How does a small helical protein grip a surface that is part oil and part water? This site, on a DUF952 domain-containing protein from Umbelopsis, mixes proline, valine and phenylalanine side chains, which favor burial, with acidic and polar groups that give up their water at a cost.

The target sequence: MVDQAYLYKIILPDSAFIEQSPASQFEPTPFDVASGFVHLSTAQQTPNTANRFFSSNEAIWVLKIKSAHIASNIKWEMVTHSDDGSNDSFPHLFGTFSVADVADVAKLNKAEDGTWVFPQGWLQ

The starting binder, 88 residues long: MIREEDFTPEEKELLRIYSELMKEVSEDALREARGAGEEDKRRIYREATRKNVSLIRDFARLVGGDLEDLLQFFSKSFSEFRREFRKQ

All structures and changes in binding here come from computation, not measurement. Each candidate makes replacements in the template, the best binder so far, and succeeds it only if predicted to bind better. At first, the binder's second and third helices rest against the target's Pro30, Phe31, Val33 and Ala34.

The first candidate changes isoleucine 2 to leucine and arginine 46 to leucine. Ile2 has no steady contact, while Arg46 grazes the target's Glu27. Is predicted binding lower or higher?

Result: Higher, and this becomes the template. Leu46 packs against the target's Pro28, and binder Arg82 gains a salt bridge to Glu27. Leucine suits a nonpolar proline ring, making it the likelier contributor, since Leu2 stays uninvolved.

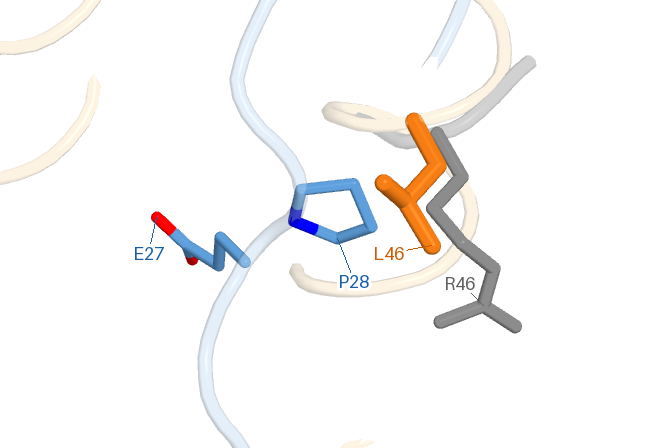
Arginine 46 to leucine near Glu27 and Pro28, with the old side chain gray, the new one orange and target residues blue. In every panel, a dashed line is a polar contact in that particular model; the text follows the consensus of the predictions, so the two can differ.

Next come the binder's glutamate 27 to aspartate, aspartate 58 to glutamate and glutamine 72 to alanine. Only Gln72 reaches the target, brushing Ser56. Do they loosen the predicted hold?

Result: No, it is essentially unaffected, and the template stays. The new residues make no lasting contact, so little seems gained or lost.

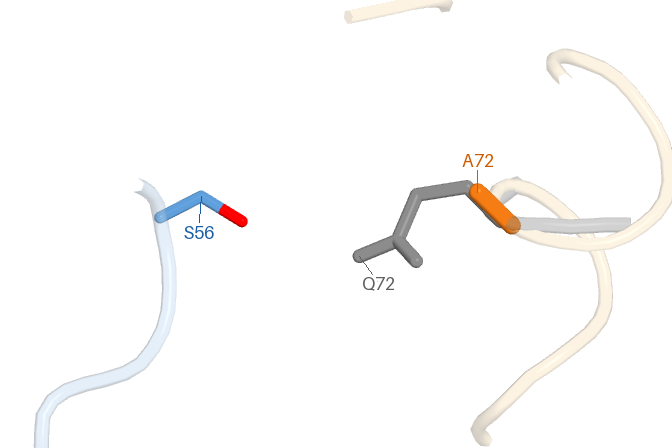
Glutamine 72 to alanine near the target's Ser56.

Now take tyrosine 45 to histidine, arginine 50 to phenylalanine and glutamine 72 to arginine. The old residues lie against the target's Glu27, Val33 and, faintly, Ser56, respectively. Is this a predicted improvement?

Result: No, neither better nor worse. The binder adopts a different pose, with His45 disengaged, Phe50 on the target's Phe31, His39 and Val79, and Arg72 on Pro30. New packing may simply offset what is lost.

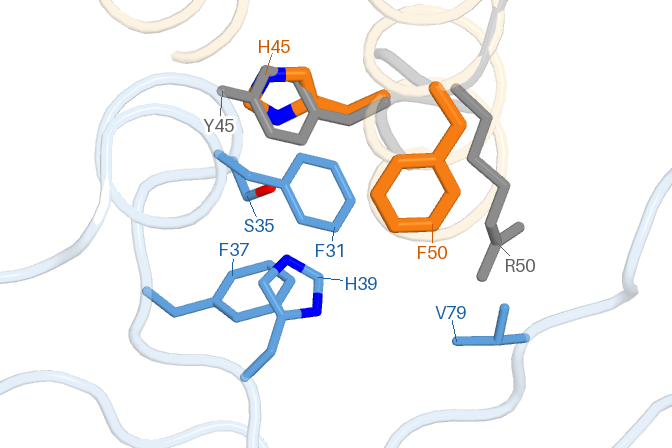
Arginine 50 to phenylalanine and tyrosine 45 to histidine near the target's Phe31, His39 and Val79, with the old binder overlaid on the new pose.

This candidate combines isoleucine 56 to valine, leucine 62 to lysine, glutamate 68 to methionine and glutamine 72 to alanine. Glu68 rests on the target's Phe31 and Gln72 skims Ser56; the others lack steady contacts. Does predicted binding fall or rise?

Result: It rises, and all four carry forward. Met68 packs on Phe31, which Ala72 just reaches. Exchanging a charge for a flexible, greasy chain beside an aromatic ring plausibly helps, though that replacement is not isolated.

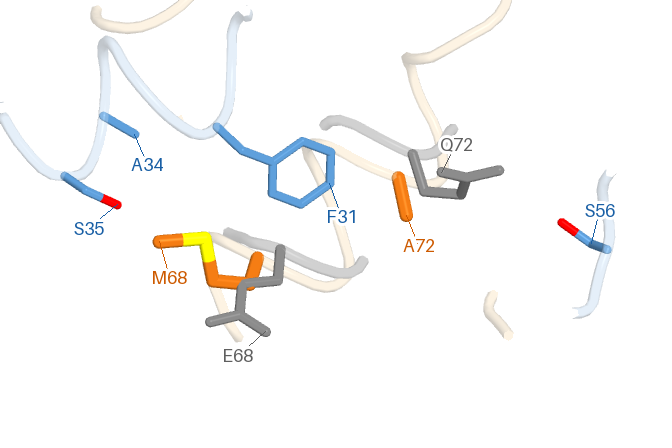
Glutamate 68 to methionine and glutamine 72 to alanine around the target's Phe31 and Ser56.

Consider methionine 1 to glutamine, methionine 68 to leucine, phenylalanine 78 to tyrosine and arginine 82 to lysine. In order, the originals graze the target's Ser56, cover Phe31, cover Pro30, and pair with Asp14 and Glu27. Is the modelled hold reduced?

Result: Yes, so the template stays. Leu68 and Tyr78 keep their partners and Gln1 disengages. Lys82 pairs only with Asp14, perhaps because it lacks arginine's broad charged head.

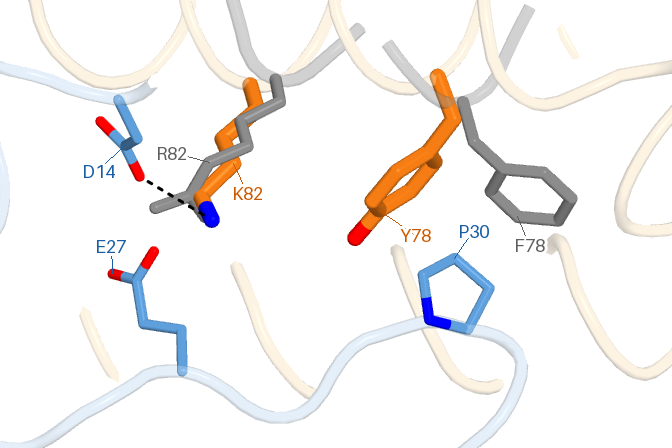
Arginine 82 to lysine and phenylalanine 78 to tyrosine beside the target's Asp14, Glu27 and Pro30.

Another pair is arginine 42 to histidine and methionine 68 to valine. Arg42 hydrogen-bonds to the backbone of the target's Gln25, and Met68 lies on Phe31. Does the variant improve predicted binding?

Result: No, it is a regression. His42 packs and hydrogen-bonds with Gln25, and Val68 still meets Phe31. The partners barely change, but short, branched valine may cover the ring less well.

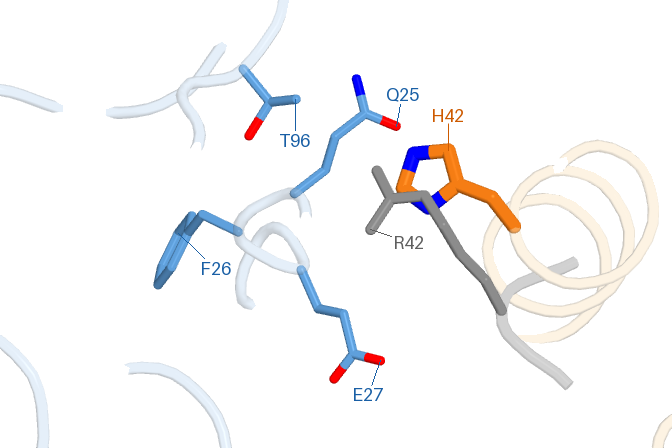
Arginine 42 to histidine near the target's Gln25.

Phenylalanine 78 to tryptophan comes alone, at a position packed against the target's Pro30. Is computed binding lower or higher?

Result: Lower. Trp78 still meets Pro30, but binder Arg50 loses the target's Val33. The larger ring may nudge the binder out of its fit.

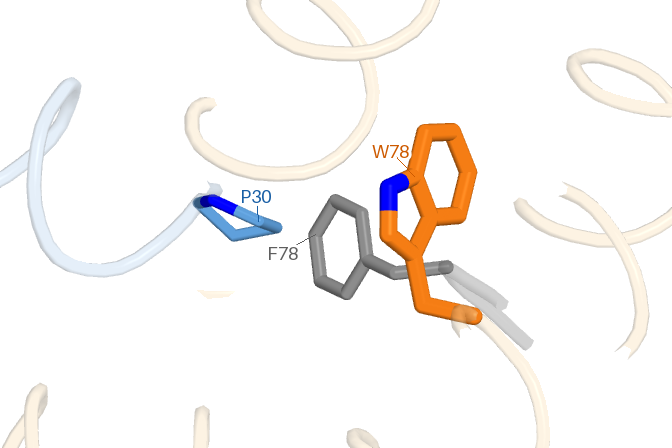
Phenylalanine 78 to tryptophan at the target's Pro30.

Then come arginine 42 to serine, phenylalanine 78 to threonine and arginine 82 to glutamine. The originals engage the target's Gln25 backbone, Pro30, and Asp14 with Glu27, respectively. Does the predicted grip weaken?

Result: Yes, greatly. Ser42 disengages, Gln82 only brushes Glu27, and binder Arg50 leaves Val33. Thr78 retains Pro30 with a smaller side chain. Lost charge pairing and thinner packing probably both matter.

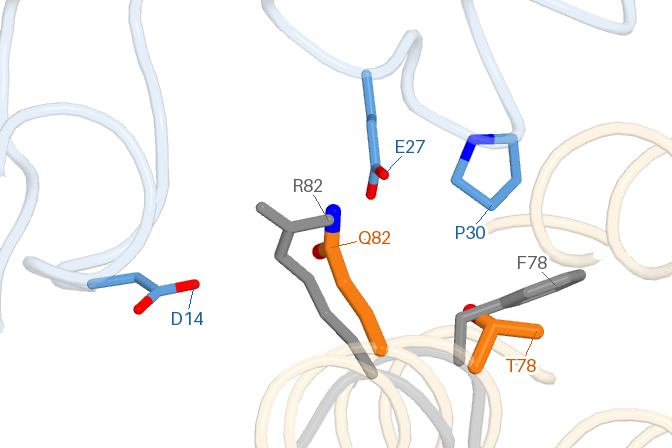
Arginine 82 to glutamine and phenylalanine 78 to threonine near the target's Asp14, Glu27 and Pro30.

Arginine 86 to leucine alters a residue that forms a salt bridge with the target's Asp14 and packs on Ala16. Is it a predicted improvement?

Result: Yes, and Leu86 joins the template. It keeps Ala16, while binder Arg82 now also packs on Asp14 and binder Arg42 engages the target's Gln20 and Glu27. Leucine suits alanine's methyl group, and the lost bridge may have been redundant with Arg82's.

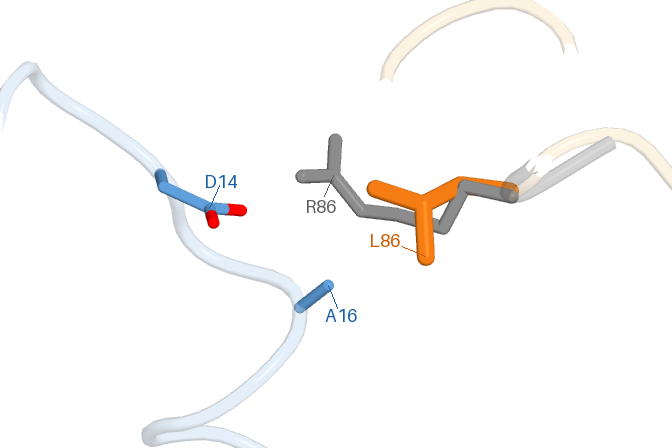
Arginine 86 to leucine beside the target's Asp14 and Ala16.

Serine 75 to asparagine, lysine 76 to asparagine and arginine 83 to lysine all involve positions without steady target contact. Is predicted binding lower or higher?

Result: Higher, and all three are kept. Asn75 packs on the target's Leu12 and Phe31 and hydrogen-bonds to Asn57 and the Phe53 backbone. Asn76 also bonds to Asn57, while Lys83 stays free. Binder Ala72 settles on Phe31 and Phe53, and Met1 on Ser56, although Arg42 and Tyr45 loosen around Glu27. The amides, able to donate and accept hydrogen bonds, probably anchor this polar edge.

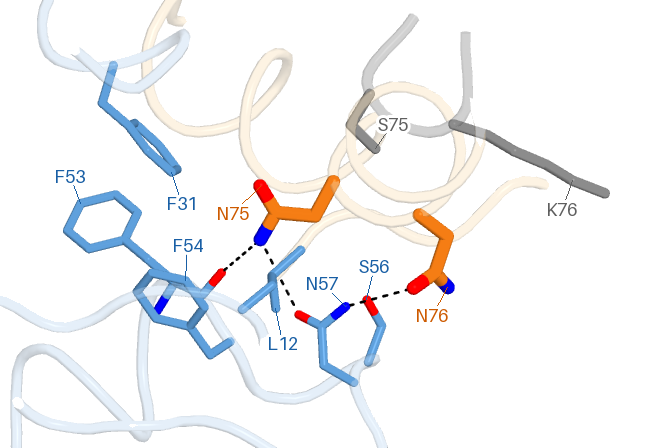
Serine 75 to asparagine and lysine 76 to asparagine near the target's Leu12, Phe31, Phe53 and Asn57.

Tyrosine 45 to arginine changes a residue that now only skims the target's Glu27. Does it reduce the predicted hold?

Result: No, the hold is about the same, and the template stands. Arg45 forms a salt bridge with Glu27, but binder Leu86 loses the target's Ala16, and the effects may cancel.

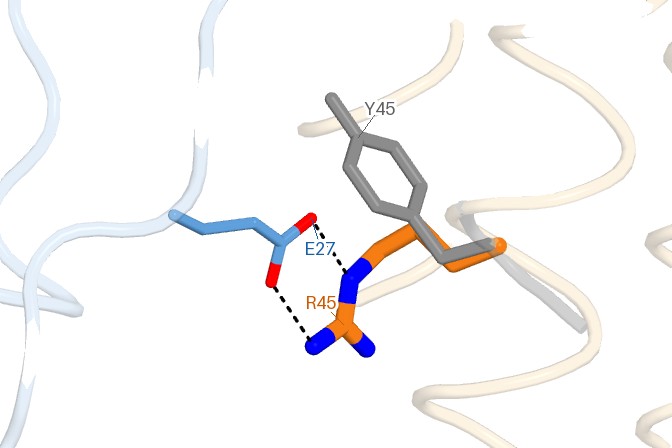
Tyrosine 45 to arginine beside the target's Glu27.

Take methionine 1 to serine, glutamate 27 to aspartate, aspartate 69 to glutamate and asparagine 75 to glutamine. Binder Glu27 makes no steady contact; Met1 rests on the target's Ser56, Asp69 pairs with Arg52, and Asn75 engages Leu12, Phe31, Phe53 and Asn57. Is predicted binding improved?

Result: No, neither better nor worse. Ser1 bonds to the target's Ser55, and Glu69 sits near the like charge of Asp83. Gln75 trades Leu12 for Phe54 but preserves the hydrogen bonds, which may be what counts.

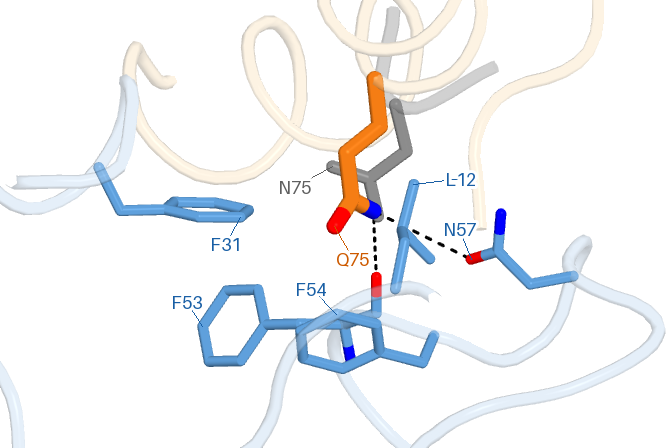
Asparagine 75 to glutamine among the target's Phe31, Phe53, Phe54 and Asn57.

Here the replacements are glutamate 24 to lysine, leucine 86 to arginine and lysine 87 to alanine. Only Leu86 contacts the target, at Ala16. Does modelled binding fall or rise?

Result: It falls sharply. Arg86 retains Ala16 and, like binder Arg42, pairs with the target's Glu27. The contacts do not explain the drop, though it agrees with the earlier preference for leucine at 86.

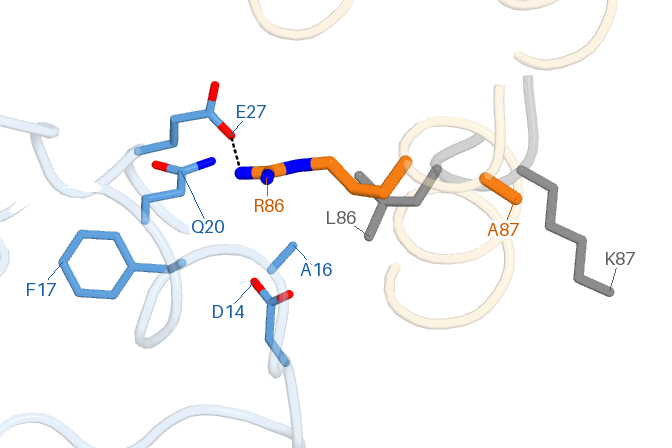
Leucine 86 to arginine and lysine 87 to alanine near the target's Ala16 and Glu27.

Now try leucine 46 to lysine, arginine 57 to leucine, asparagine 75 to aspartate and arginine 82 to serine. The originals hold the target's Pro28, the Ala34 backbone, the patch around Phe53 and Asn57, and Asp14 with Glu27, respectively. Is the predicted hold reduced?

Result: Yes, severely, and no reliable pose emerges. Blame cannot be assigned, but aspartate lacks the amide hydrogen to donate to a backbone carbonyl, and serine cannot form salt bridges.

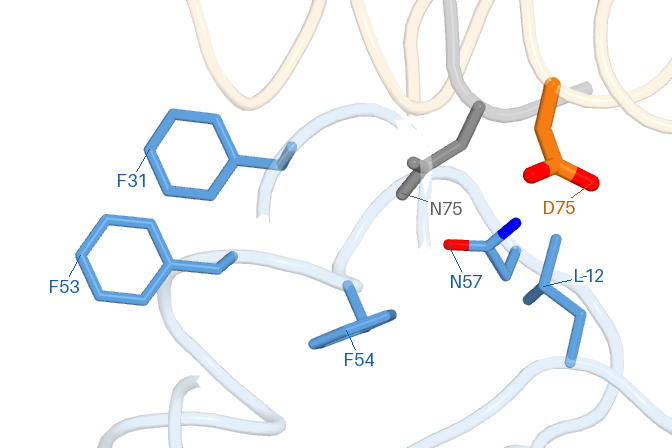
Asparagine 75 to aspartate, with the target's Phe31, Phe53 and Asn57.

This candidate joins leucine 71 to methionine, asparagine 75 to glutamine and arginine 82 to tyrosine. Leu71 covers the target's Pro30 and Phe31, Asn75 bonds to Phe53 and Asn57, and Arg82 pairs with Asp14 and Glu27. Is it a predicted improvement?

Result: No, a large regression, with a shifted pose. Met71 adds the target's Ala34 and Tyr82 bonds to the Leu12 and Pro13 backbone, but Gln75 keeps only Phe31. Glutamine was tolerated earlier, so the missing arginine or altered packing is more suspect.

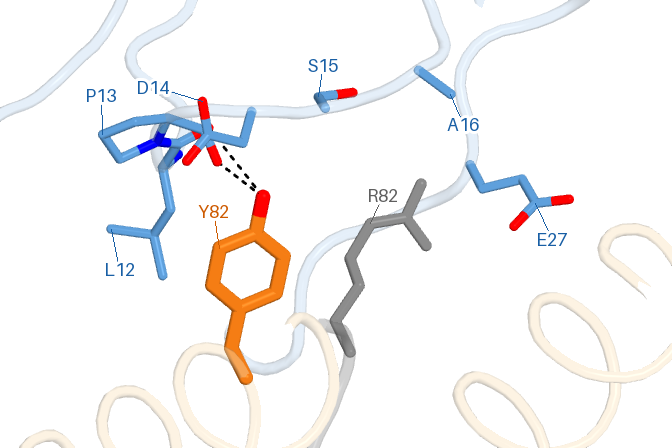
Arginine 82 to tyrosine near the target's Leu12, Pro13, Asp14 and Glu27.

Next are arginine 42 to glutamate, methionine 68 to tyrosine and phenylalanine 78 to arginine. Arg42 grazes the target's Glu27, Met68 nestles against Phe31, His39 and Phe53, and Phe78 covers Pro30. Is predicted binding lower or higher?

Result: Far lower, with no trustworthy placement. Tyrosine may crowd the aromatic cluster, while the new charges could clash with acidic Glu27 and nonpolar Pro30.

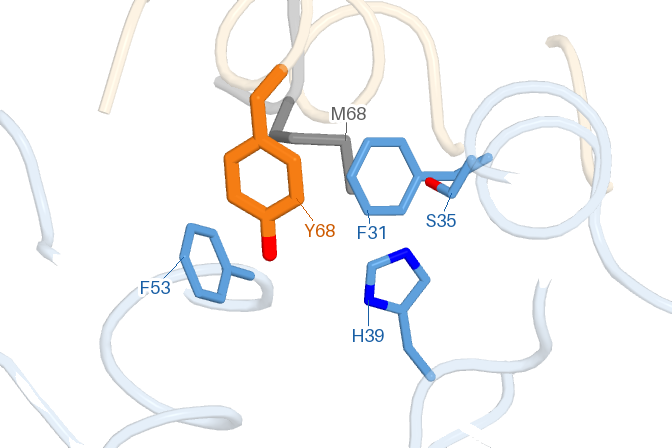
Methionine 68 to tyrosine, with the target's Phe31, His39 and Phe53.

Consider methionine 1 to phenylalanine, leucine 46 to valine, valine 53 to leucine and aspartate 69 to threonine. On the target, Met1 meets Ser56, Leu46 meets Pro28, Val53 fits against Pro30, Val33 and Ala34, and Asp69 pairs with Arg52. Does the modelled hold weaken?

Result: Yes, markedly, and the pose changes. Leu53 moves to the target's Phe31 and Thr69 bonds to Asn57, while Phe1 and Val46 merely brush Pro13 and Val33. Leucine may be too bulky for valine's niche.

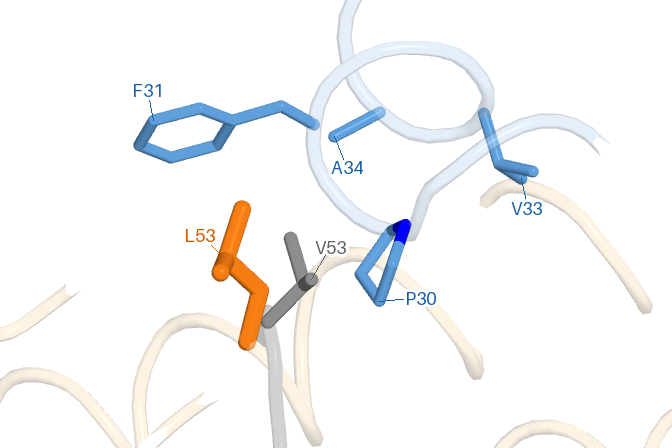
Valine 53 to leucine near the target's Pro30, Phe31, Val33 and Ala34.

Take arginine 42 to glutamate, leucine 71 to phenylalanine and alanine 72 to proline. Arg42 skims the target's Glu27, Leu71 covers Pro30 and Phe31, and Ala72 lies against Phe31 and Phe53. Does predicted binding improve?

Result: No, it regresses badly, leaving no dependable pose. Proline probably disrupts the binder's third helix, and phenylalanine may overfill the space beside it.

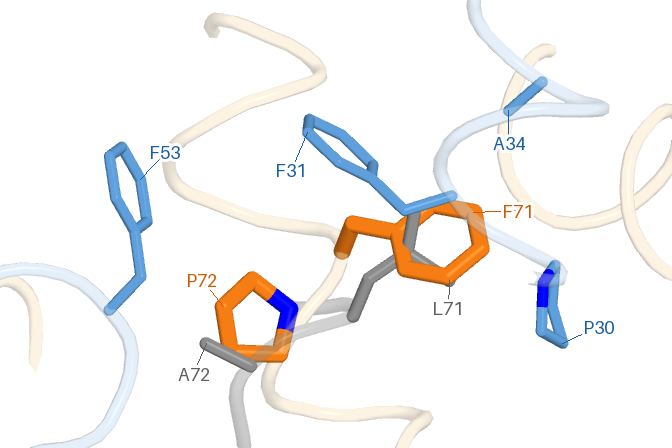
Leucine 71 to phenylalanine and alanine 72 to proline, with the target's Pro30, Phe31 and Phe53.

The best design is therefore the template that acquired Asn75, Asn76 and Lys83, on top of Leu2, Leu46, Val56, Lys62, Met68, Ala72 and Leu86. It is predicted to bind far better than the start, with a confidently modelled interface.

Its sequence: MLREEDFTPEEKELLRIYSELMKEVSEDALREARGAGEEDKRRIYLEATRKNVSLVRDFARKVGGDLMDLLAFFNNSFSEFRKEFLKQ

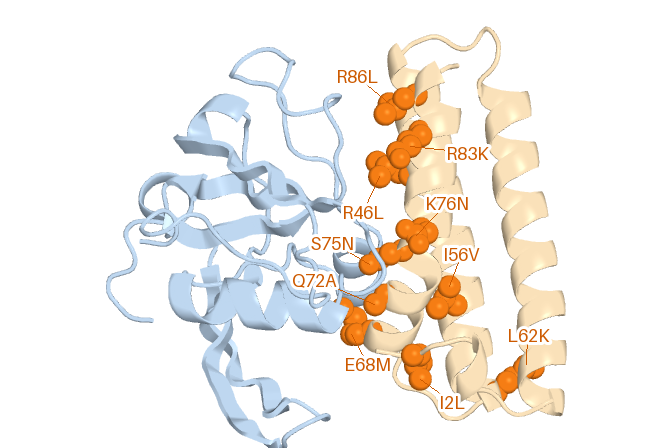
The final complex, with the target pale blue, the binder pale orange and side chains that differ from the start as orange spheres.

So what does this target want? The predictions favor a fitted nonpolar center over its Pro30, Phe31 and neighbors, supplied by binder Val53, Met68, Leu71, Ala72 and Phe78, with leucines at 46 and 86 for the target's Pro28 and Ala16. Around that center, they favor an amide at 75 for the target's Phe53 backbone and Asn57, supported by Asn76, and arginine at 82 for Asp14 and Glu27. Binder Arg57 and Asp69 complete the rim at the target's Ala34 backbone and Arg52.

They disfavor tryptophan at 78 and arginine at 86. Less certainly, since the replacements came in groups, they argue against losing Arg82 or putting extra bulk, charge or proline into the center. An added salt bridge alone does not guarantee better predicted binding.